# Design review: a nanobody against an HTH arsR-type domain-containing protein

The target was an HTH arsR-type domain-containing protein from bacteria.

Target sequence: MPLRQRVVEDVARLFGVLAHPTRLRILTLLHAGEQDVSSLRDALGVPAANVSQHLALLRSRHVVTMRRQGTRIFYALRDPRVADVINRSLDILDDDVSQGRALHKAIELLRLRT

Starting nanobody: QVQLVESGGGLVQAGGSLRLSCTASGRTDSTVMMAWFRQAPGKERDRVSAIIWNGLFTWYHDSVKGRFTISRDNAKNTVYLQMNSLKPEDTAVYYCAAIERGRSYSASGYAYWGQGTQVTVSS

Predicted starting complex, target first:
Amino acid sequence: MPLRQRVVEDVARLFGVLAHPTRLRILTLLHAGEQDVSSLRDALGVPAANVSQHLALLRSRHVVTMRRQGTRIFYALRDPRVADVINRSLDILDDDVSQGRALHKAIELLRLRT
Amino acid sequence: QVQLVESGGGLVQAGGSLRLSCTASGRTDSTVMMAWFRQAPGKERDRVSAIIWNGLFTWYHDSVKGRFTISRDNAKNTVYLQMNSLKPEDTAVYYCAAIERGRSYSASGYAYWGQGTQVTVSS
């Protein structure tokens, strides 16, 4: 596979990894600091298997890293610039709609700090 | 050091509404998650709702979904809990709590707590 075509496909896979509400929420939680699976489960209020499945996908695309500390496994963002992608996506949504104050305010509450 | 101050509690009839406020002061950019807990007499303290300051996360206990809404005003460093369709079972002391950056999101990670505000829902 030519290098250019592989790069385009890798970019597409990265966006595919971001294209899920639960994964976006996980990235938001990890943007604020590393967490283990049980902490993410508790924060999200979803089954641990669901969290682990999403983390495995995020790790396979190198969006998150893991480290072991004793019996616990911690996940962190590999590159905090994933927050910039999310924020630019929010900018697009904010610009696209002649929306009332409620939508604009919701977007401002969702922005990740860098 | 972060200080949290709750307000907005009181006595209300069943079916009524209240809005709780939690204003943070001090190193407010050192907190990453804010939550409301409640504790009724003789019961354990339970998390009611949570919001992360920096993104796409809100959470609600099943017992309050659809009735309570958590929100924030970054300019005022304030988190709100809008409580609608209140039931006598919602009677409790409500506490605002915060997780500091670098801490676990589990219950043990809440390092800062307000003094609590009483909510009483009468029949």

Nothing was measured in a laboratory, and every structure and outcome here is a computed prediction.

## CDR2 and CDR3 along the target surface

The first variant combined N54L in CDR2 with S106N in CDR3 (numbered sequentially along the chain). N54 had only grazed the target's T28 and L110 to L112, and S106 had made marginal contact with the target's S39 and D42. The pair was predicted to be advantageous, and this variant became the incumbent, the design on which further mutations were made. L54 rested against target R113, while N106 lay against target S39 and hydrogen-bonded to D42 and the S38 backbone. Binder W59 also engaged target L44, and binder Y105 moved its backbone hydrogen bond from target Q35 to S39. The longer amide at 106 probably reached polar partners that serine could not, although the two mutations were not separated here.

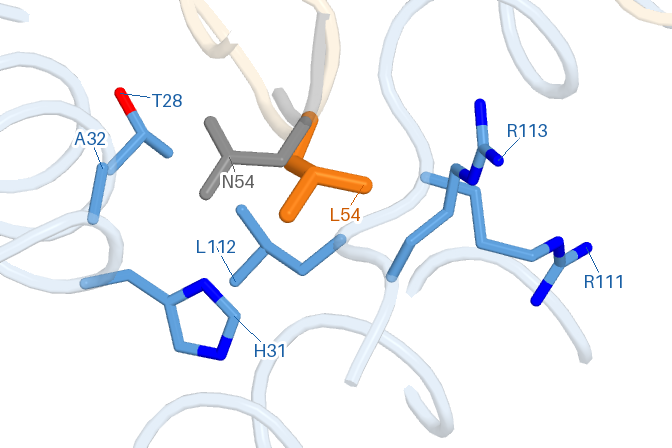
N54L near target T28, A32 and R111 to R113, with the old side chain in gray, the new one in orange and target residues in blue. The close-ups each come from a single predicted structure, whose polar contacts are dashed; the text follows the consensus of the predictions, so the two can differ.

S104G and N106H came next, both in CDR3. S104 had brushed the target's Q35 and S39, and N106 held its new bonds to target S38 and D42. Predicted binding was weaker, so neither mutation was kept. G104 remained peripheral, and H106 still bonded to target D42 but used the side chain of S38 instead of its backbone. The ring may have fitted this polar patch less well, or glycine may have loosened the loop.

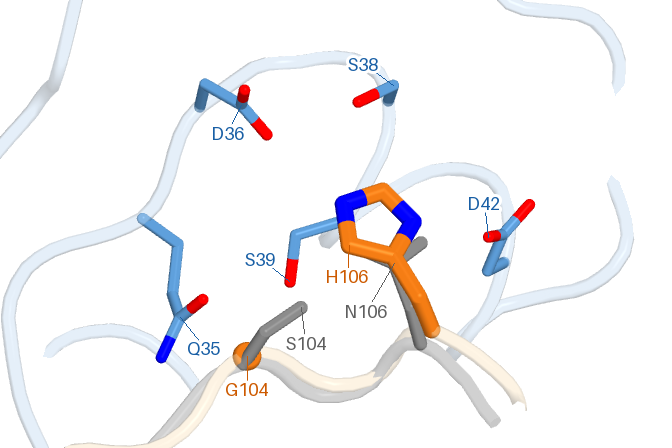
S104G and N106H beside target Q35, D36, S38, S39 and D42.

F57I, on its own, shortened a CDR2 side chain that had spanned the target's R25, L29, A43 and L44. The result was a predicted loss, and the incumbent stood. I57 no longer reached target A43. Binder L54 and L56 lost their respective contacts with target R113 and L24, and framework R47 lost a hydrogen bond to the target's A43 backbone, although binder G102 gained a backbone bond to target A32. In this background, the smaller side chain seemed to unsettle its neighbours.

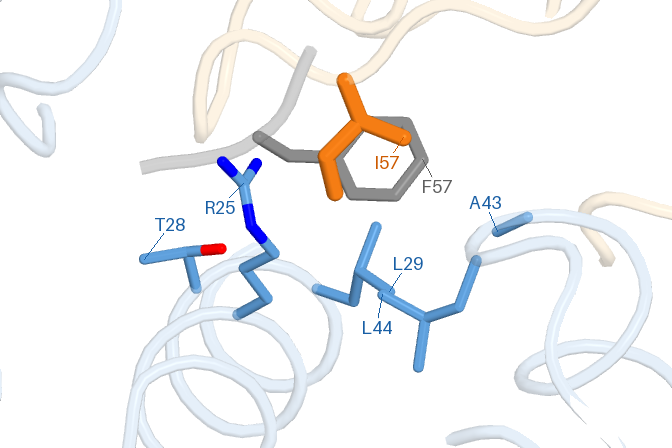
F57I among target R25, T28, L29, A43 and L44.

Another CDR2 variant paired I52L with G55S. I52 had sat against the target's T28 and L29, and G55 had shared a backbone hydrogen bond with target L110. The mutations were predicted to be tolerated, with no clear gain, and were not carried forward. L52 touched the same residues, as might be expected of a similar aliphatic side chain. S55 gave up the hydrogen bond and met target L109, which binder R72 ceased to touch, so the changes may have roughly cancelled.

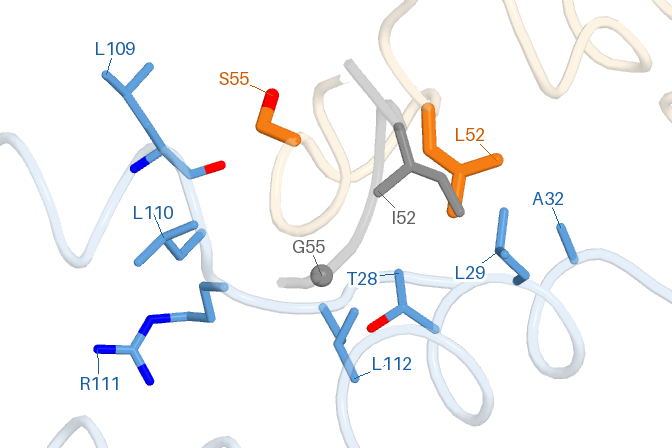
I52L and G55S with target T28, L29, A32 and L109 to L112.

## CDR3 and the target's Q35 to A43 stretch

The reversion L54N was then combined with Y105F. L54 had leaned on target R113. Y105 had lain among the target's L29, Q35 and A43, with its hydroxyl bonded to the L29 backbone and its own backbone bonded to S39. This variant was expected to hurt badly and was dropped. N54 had no stable contact. F105 kept the ring contacts but lost the bond to target L29, its backbone switched to target Q35, and binder N106 lost its bonds to target S38 and D42. The hydroxyl may have held this part of CDR3 in register, though the reversion could also have contributed.

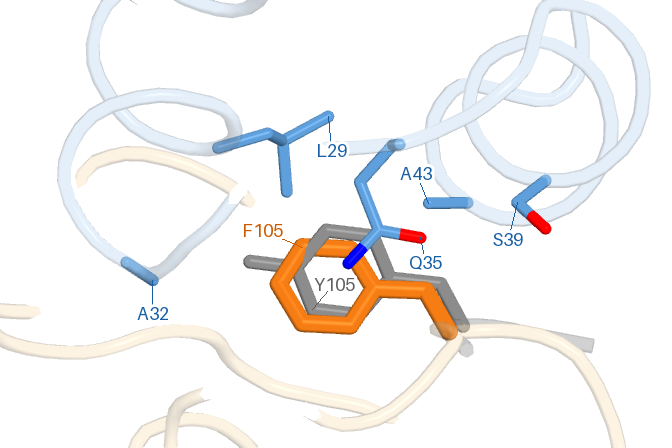
Y105F against target L29, A32, Q35, S39 and A43.

I99L and S104T were conservative CDR3 mutations. I99 had no consistent contact with the target, and S104 only skimmed the target's Q35 and S39. The predicted loss was large, leaving the incumbent in place. The variant could not be placed reliably on the target, and the old contacts did not explain why. Altered side-chain branching may have changed the shape of the loop.

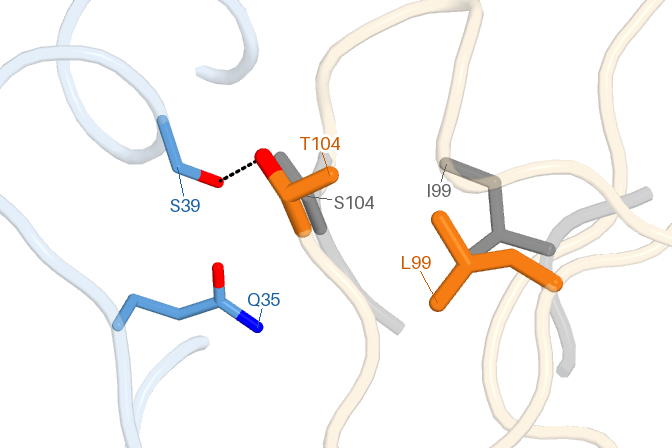
I99L and S104T, with target Q35 and S39.

M33I in CDR1 was tried with N106G. M33 had lightly touched the target's L29 and A43, whereas N106 bonded to target S38 and D42 and lay against S39. Predicted binding was far weaker, and the variant was discarded. No dependable bound structure emerged. Glycine removed the amide and added flexibility next to binder Y105, a plausible cause that could not be separated from the effect of M33I.

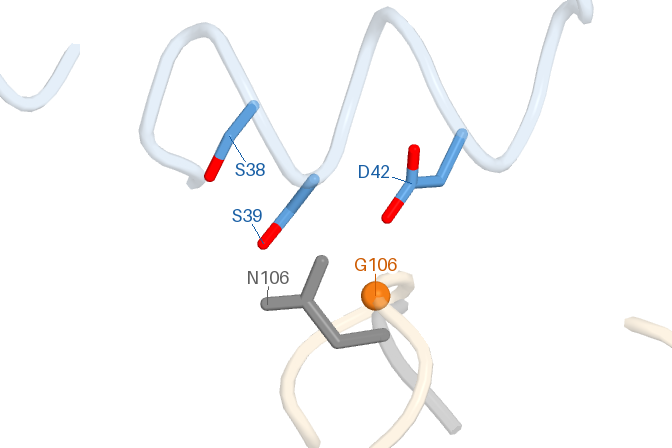
N106G facing target S38, S39 and D42.

## CDR2 between the target's R25 to L29 helix and its tail

The next variant brought L54N and F57I together. In the incumbent, L54 met target R113 and F57 covered target R25, L29, A43 and L44. Although each mutation had appeared in a losing variant, the combination was a predicted gain and became the incumbent, with N106 retained. N54 now settled against target L109 and L110, and I57 against R25, L29 and L44. Binder M33, W53 and L56 gained contacts with target A43, T28 and R25 respectively, while binder R47 and W59 each lost a hydrogen bond. Because F57I had been unfavourable beside L54, the two positions appeared to be coupled, perhaps through the way CDR2 seated as a whole.

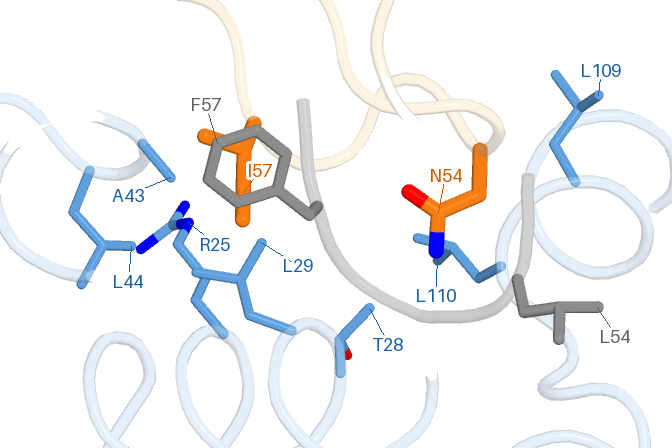
L54N and F57I with target R25, T28, L29, A43, L44, L109 and L110.

## CDR3 around the target's A32 and Q35

G102P replaced a glycine whose backbone was hydrogen-bonded to that of target A32. It was predicted to be severely damaging, and glycine stayed. The modelled complex was too uncertain to yield contacts. Proline has no backbone NH and permits few backbone angles, and either property could have disrupted this close approach.

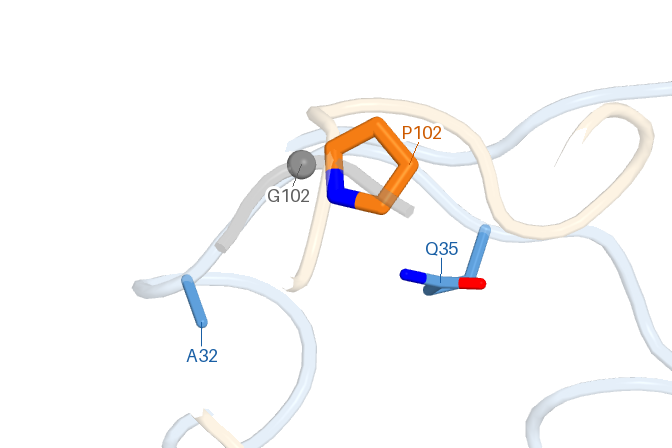
G102P overlaid on the earlier design's pose, near target A32 and Q35.

D29Y in CDR1 accompanied another Y105F. The backbone of binder D29 had bonded to target R113, and Y105 still bonded to target L29 and S39. A large predicted loss followed, and both mutations were set aside. Binder Y29 found no lasting contact. F105 again lost the bond to target L29 and shifted its backbone to Q35, while binder N106 came away from target S38 and S39. The repeated pattern pointed to the missing hydroxyl without isolating it.

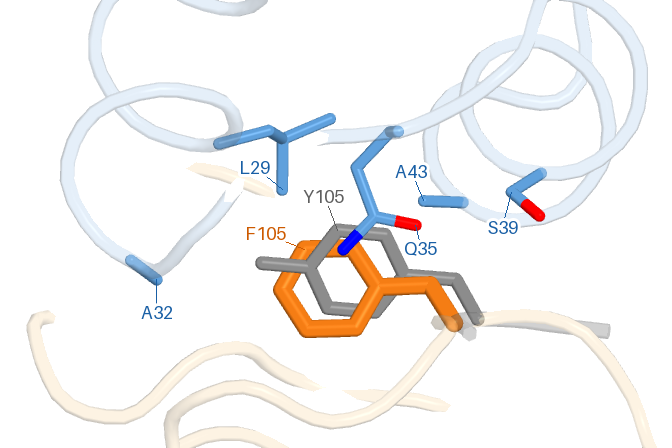
Y105F surrounded by target L29, A32, Q35, S39 and A43.

R103Y changed a residue that had engaged target Q35 only through its own backbone. The mutation was expected to hurt and was not adopted. Y103 kept that bond, but binder Y105 lost its backbone bond to target S39, and binder N54 left target L109. Other changes looked favourable: binder S104 and N106 gained bonds to target S39, and binder R101 no longer sat near the like charge of target R113. These mixed contacts offered no clear explanation.

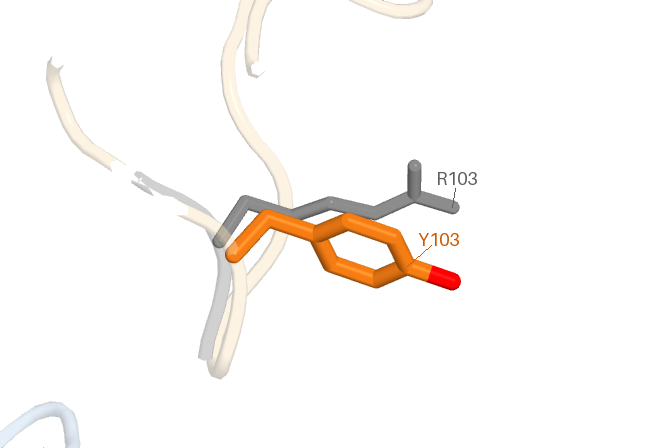
R103Y, with no target residue close enough to be drawn.

## CDR2 and CDR3 across the target's T28 to A43 surface

I52Y put a large aromatic residue in CDR2, where the incumbent's isoleucine touched only target L29. Predicted binding was stronger, and the variant took over as incumbent. Y52 lay across target T28 and L29 and hydrogen-bonded to the T28 backbone. Binder L56 gained a backbone bond to target R25, and binder I57 reached target T28 as binder W53 left it. This single mutation earned the credit, probably because tyrosine supplied both a broader surface and a hydroxyl able to reach the helix backbone.

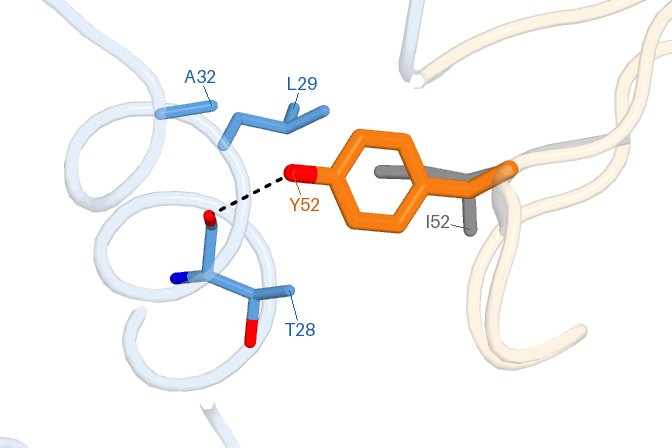
I52Y next to target T28, L29 and A32.

Y52R and Y105N replaced two tyrosines at once. Y52 had bonded to the backbone of target T28 and Y105 to that of target L29, with both rings touching L29. The pair was predicted to be highly damaging and was rejected. No trustworthy binding arrangement remained. Polar, non-aromatic side chains were probably poor cover for the target's leucine, though their separate shares in the loss were unknown.

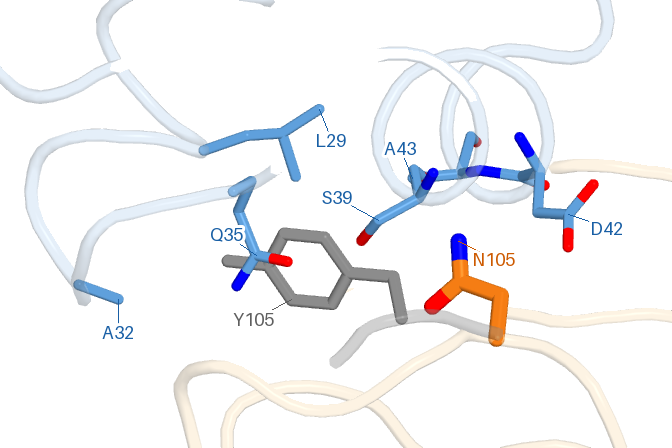
Y105N superimposed on the earlier design's pose, with target L29, A32, Q35, S39, D42 and A43.

G102L and N106L introduced two leucines into CDR3. G102 had made its backbone bond to target A32, and N106 had bonded to target S38 and D42. Predicted binding fell sharply, so the incumbent was unchanged. With no reliable complex to inspect, the likely reasons were crowding at 102, a side chain at 106 unable to form hydrogen bonds, or both.

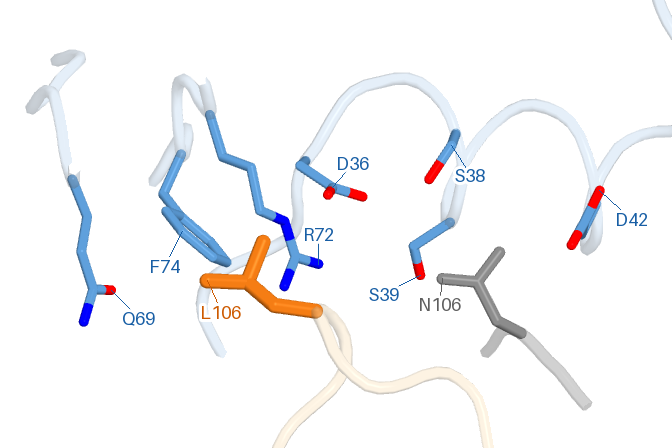
N106L laid onto the earlier design's pose, near target residues including D36, S38, S39 and D42.

The reversion I57F was paired with Y105F. I57 had contacted the target's R25, T28 and L29, and Y105 the target's L29, Q35, S39 and A43. This was a large predicted loss, and neither mutation was retained. F57 kept its predecessor's contacts and added target L44, and framework R47 formed a salt bridge with target D42. However, F105 once more lacked the bond to target L29, and binder N106 lost its bond to the target's S38 backbone. The same disruption alongside three different partner mutations made Y105F the likelier cause.

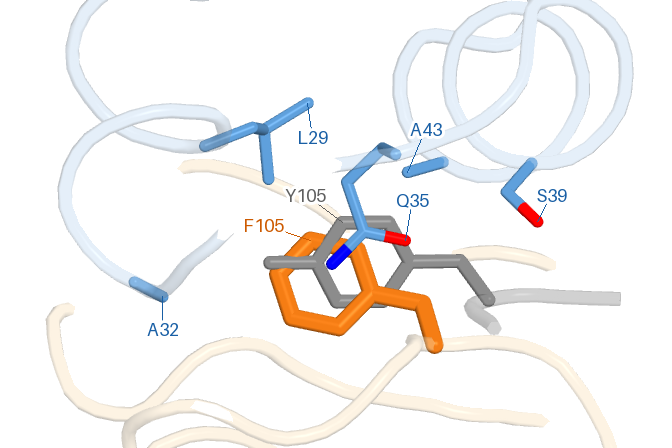
Y105F shown with target L29, A32, Q35, S39 and A43.

R103P and Y105W were tried together. R103 had bonded through its backbone to target Q35, and Y105 had bridged target L29 and S39. The variant was expected to hurt greatly and went no further. Its position on the target could not be predicted with confidence. Proline may have distorted the loop, and tryptophan may have been too bulky or unable to reproduce the hydroxyl's bond.

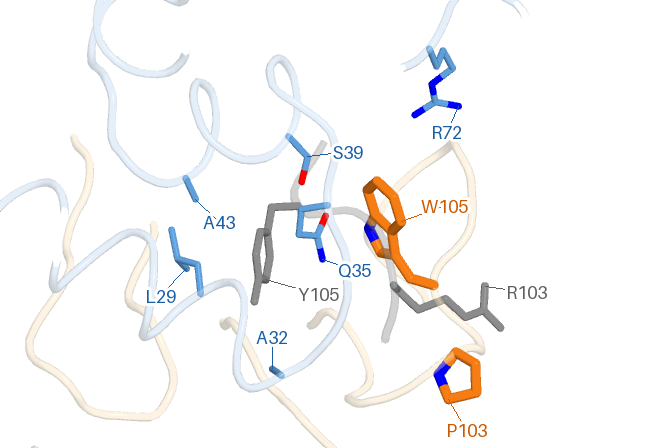
R103P and Y105W overlaid on the earlier design's pose, with target residues including L29, Q35, S39 and A43.

Y105Q, made alone, substituted a flexible amide for the ring that had sat among target L29, Q35, S39 and A43. Predicted binding was much weaker, and tyrosine was kept. Q105 still touched target L29 and Q35, but it lost S39, A43 and the bond to the L29 backbone. Binder N106 also lost its bonds to target D42 and the S38 backbone. Taken with the phenylalanine variants, this suggested that the site needed the ring and the hydroxyl together.

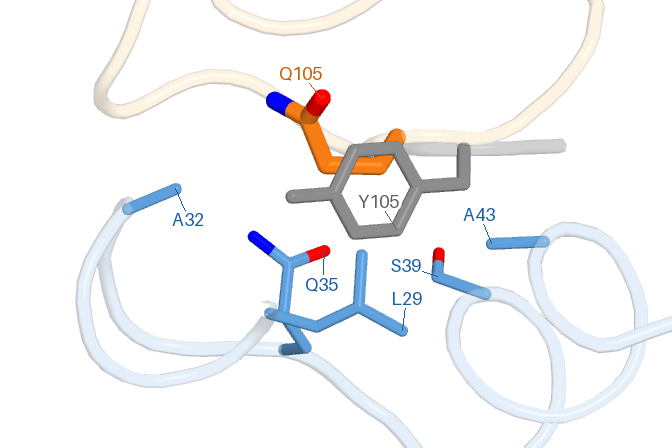
Y105Q beside target L29, A32, Q35, S39 and A43.

## The whole interface

The best design was the last incumbent, which carried I52Y, F57I and S106N, with position 54 back at its original asparagine. Its predicted binding was far stronger than that of the starting nanobody, and its interface was modelled with confidence.

Final nanobody: QVQLVESGGGLVQAGGSLRLSCTASGRTDSTVMMAWFRQAPGKERDRVSAIYWNGLITWYHDSVKGRFTISRDNAKNTVYLQMNSLKPEDTAVYYCAAIERGRSYNASGYAYWGQGTQVTVSS

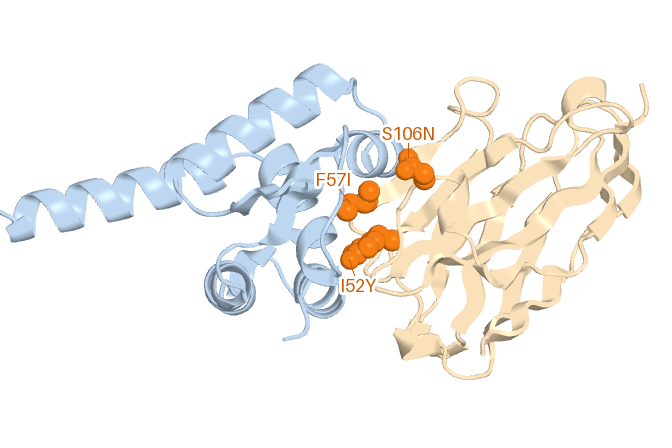
The whole final complex, with the target in pale blue, the binder in pale orange and the side chains that differ from the start as orange spheres.

The predictions favoured a binder that covered the target's T28 and L29 while hydrogen-bonding to their backbone. Tyrosines at binder positions 52 and 105 did both. Aliphatic residues at 52 were workable but less favourable, whereas every variant that replaced Y105 suffered a large predicted loss. Asparagine at binder position 106 suited the target's polar S38, S39 and D42 patch, and variants with histidine, glycine or leucine there all fared worse, though each carried a second mutation.

Around this core, the backbones of binder G102 and R103 bonded to target A32 and Q35, and framework R47 to the backbone of target D42. The binder's hydrophobic L56 and I57 lay against target R25, with I57 favoured beside N54 but not beside L54, so positions 54 and 57 are best judged together. The predictions argued against losing either the ring or the hydroxyl at 105, against proline or added bulk at 102 and 103, and against assuming that CDR3 residues with little target contact, such as I99 and S104, are free to change.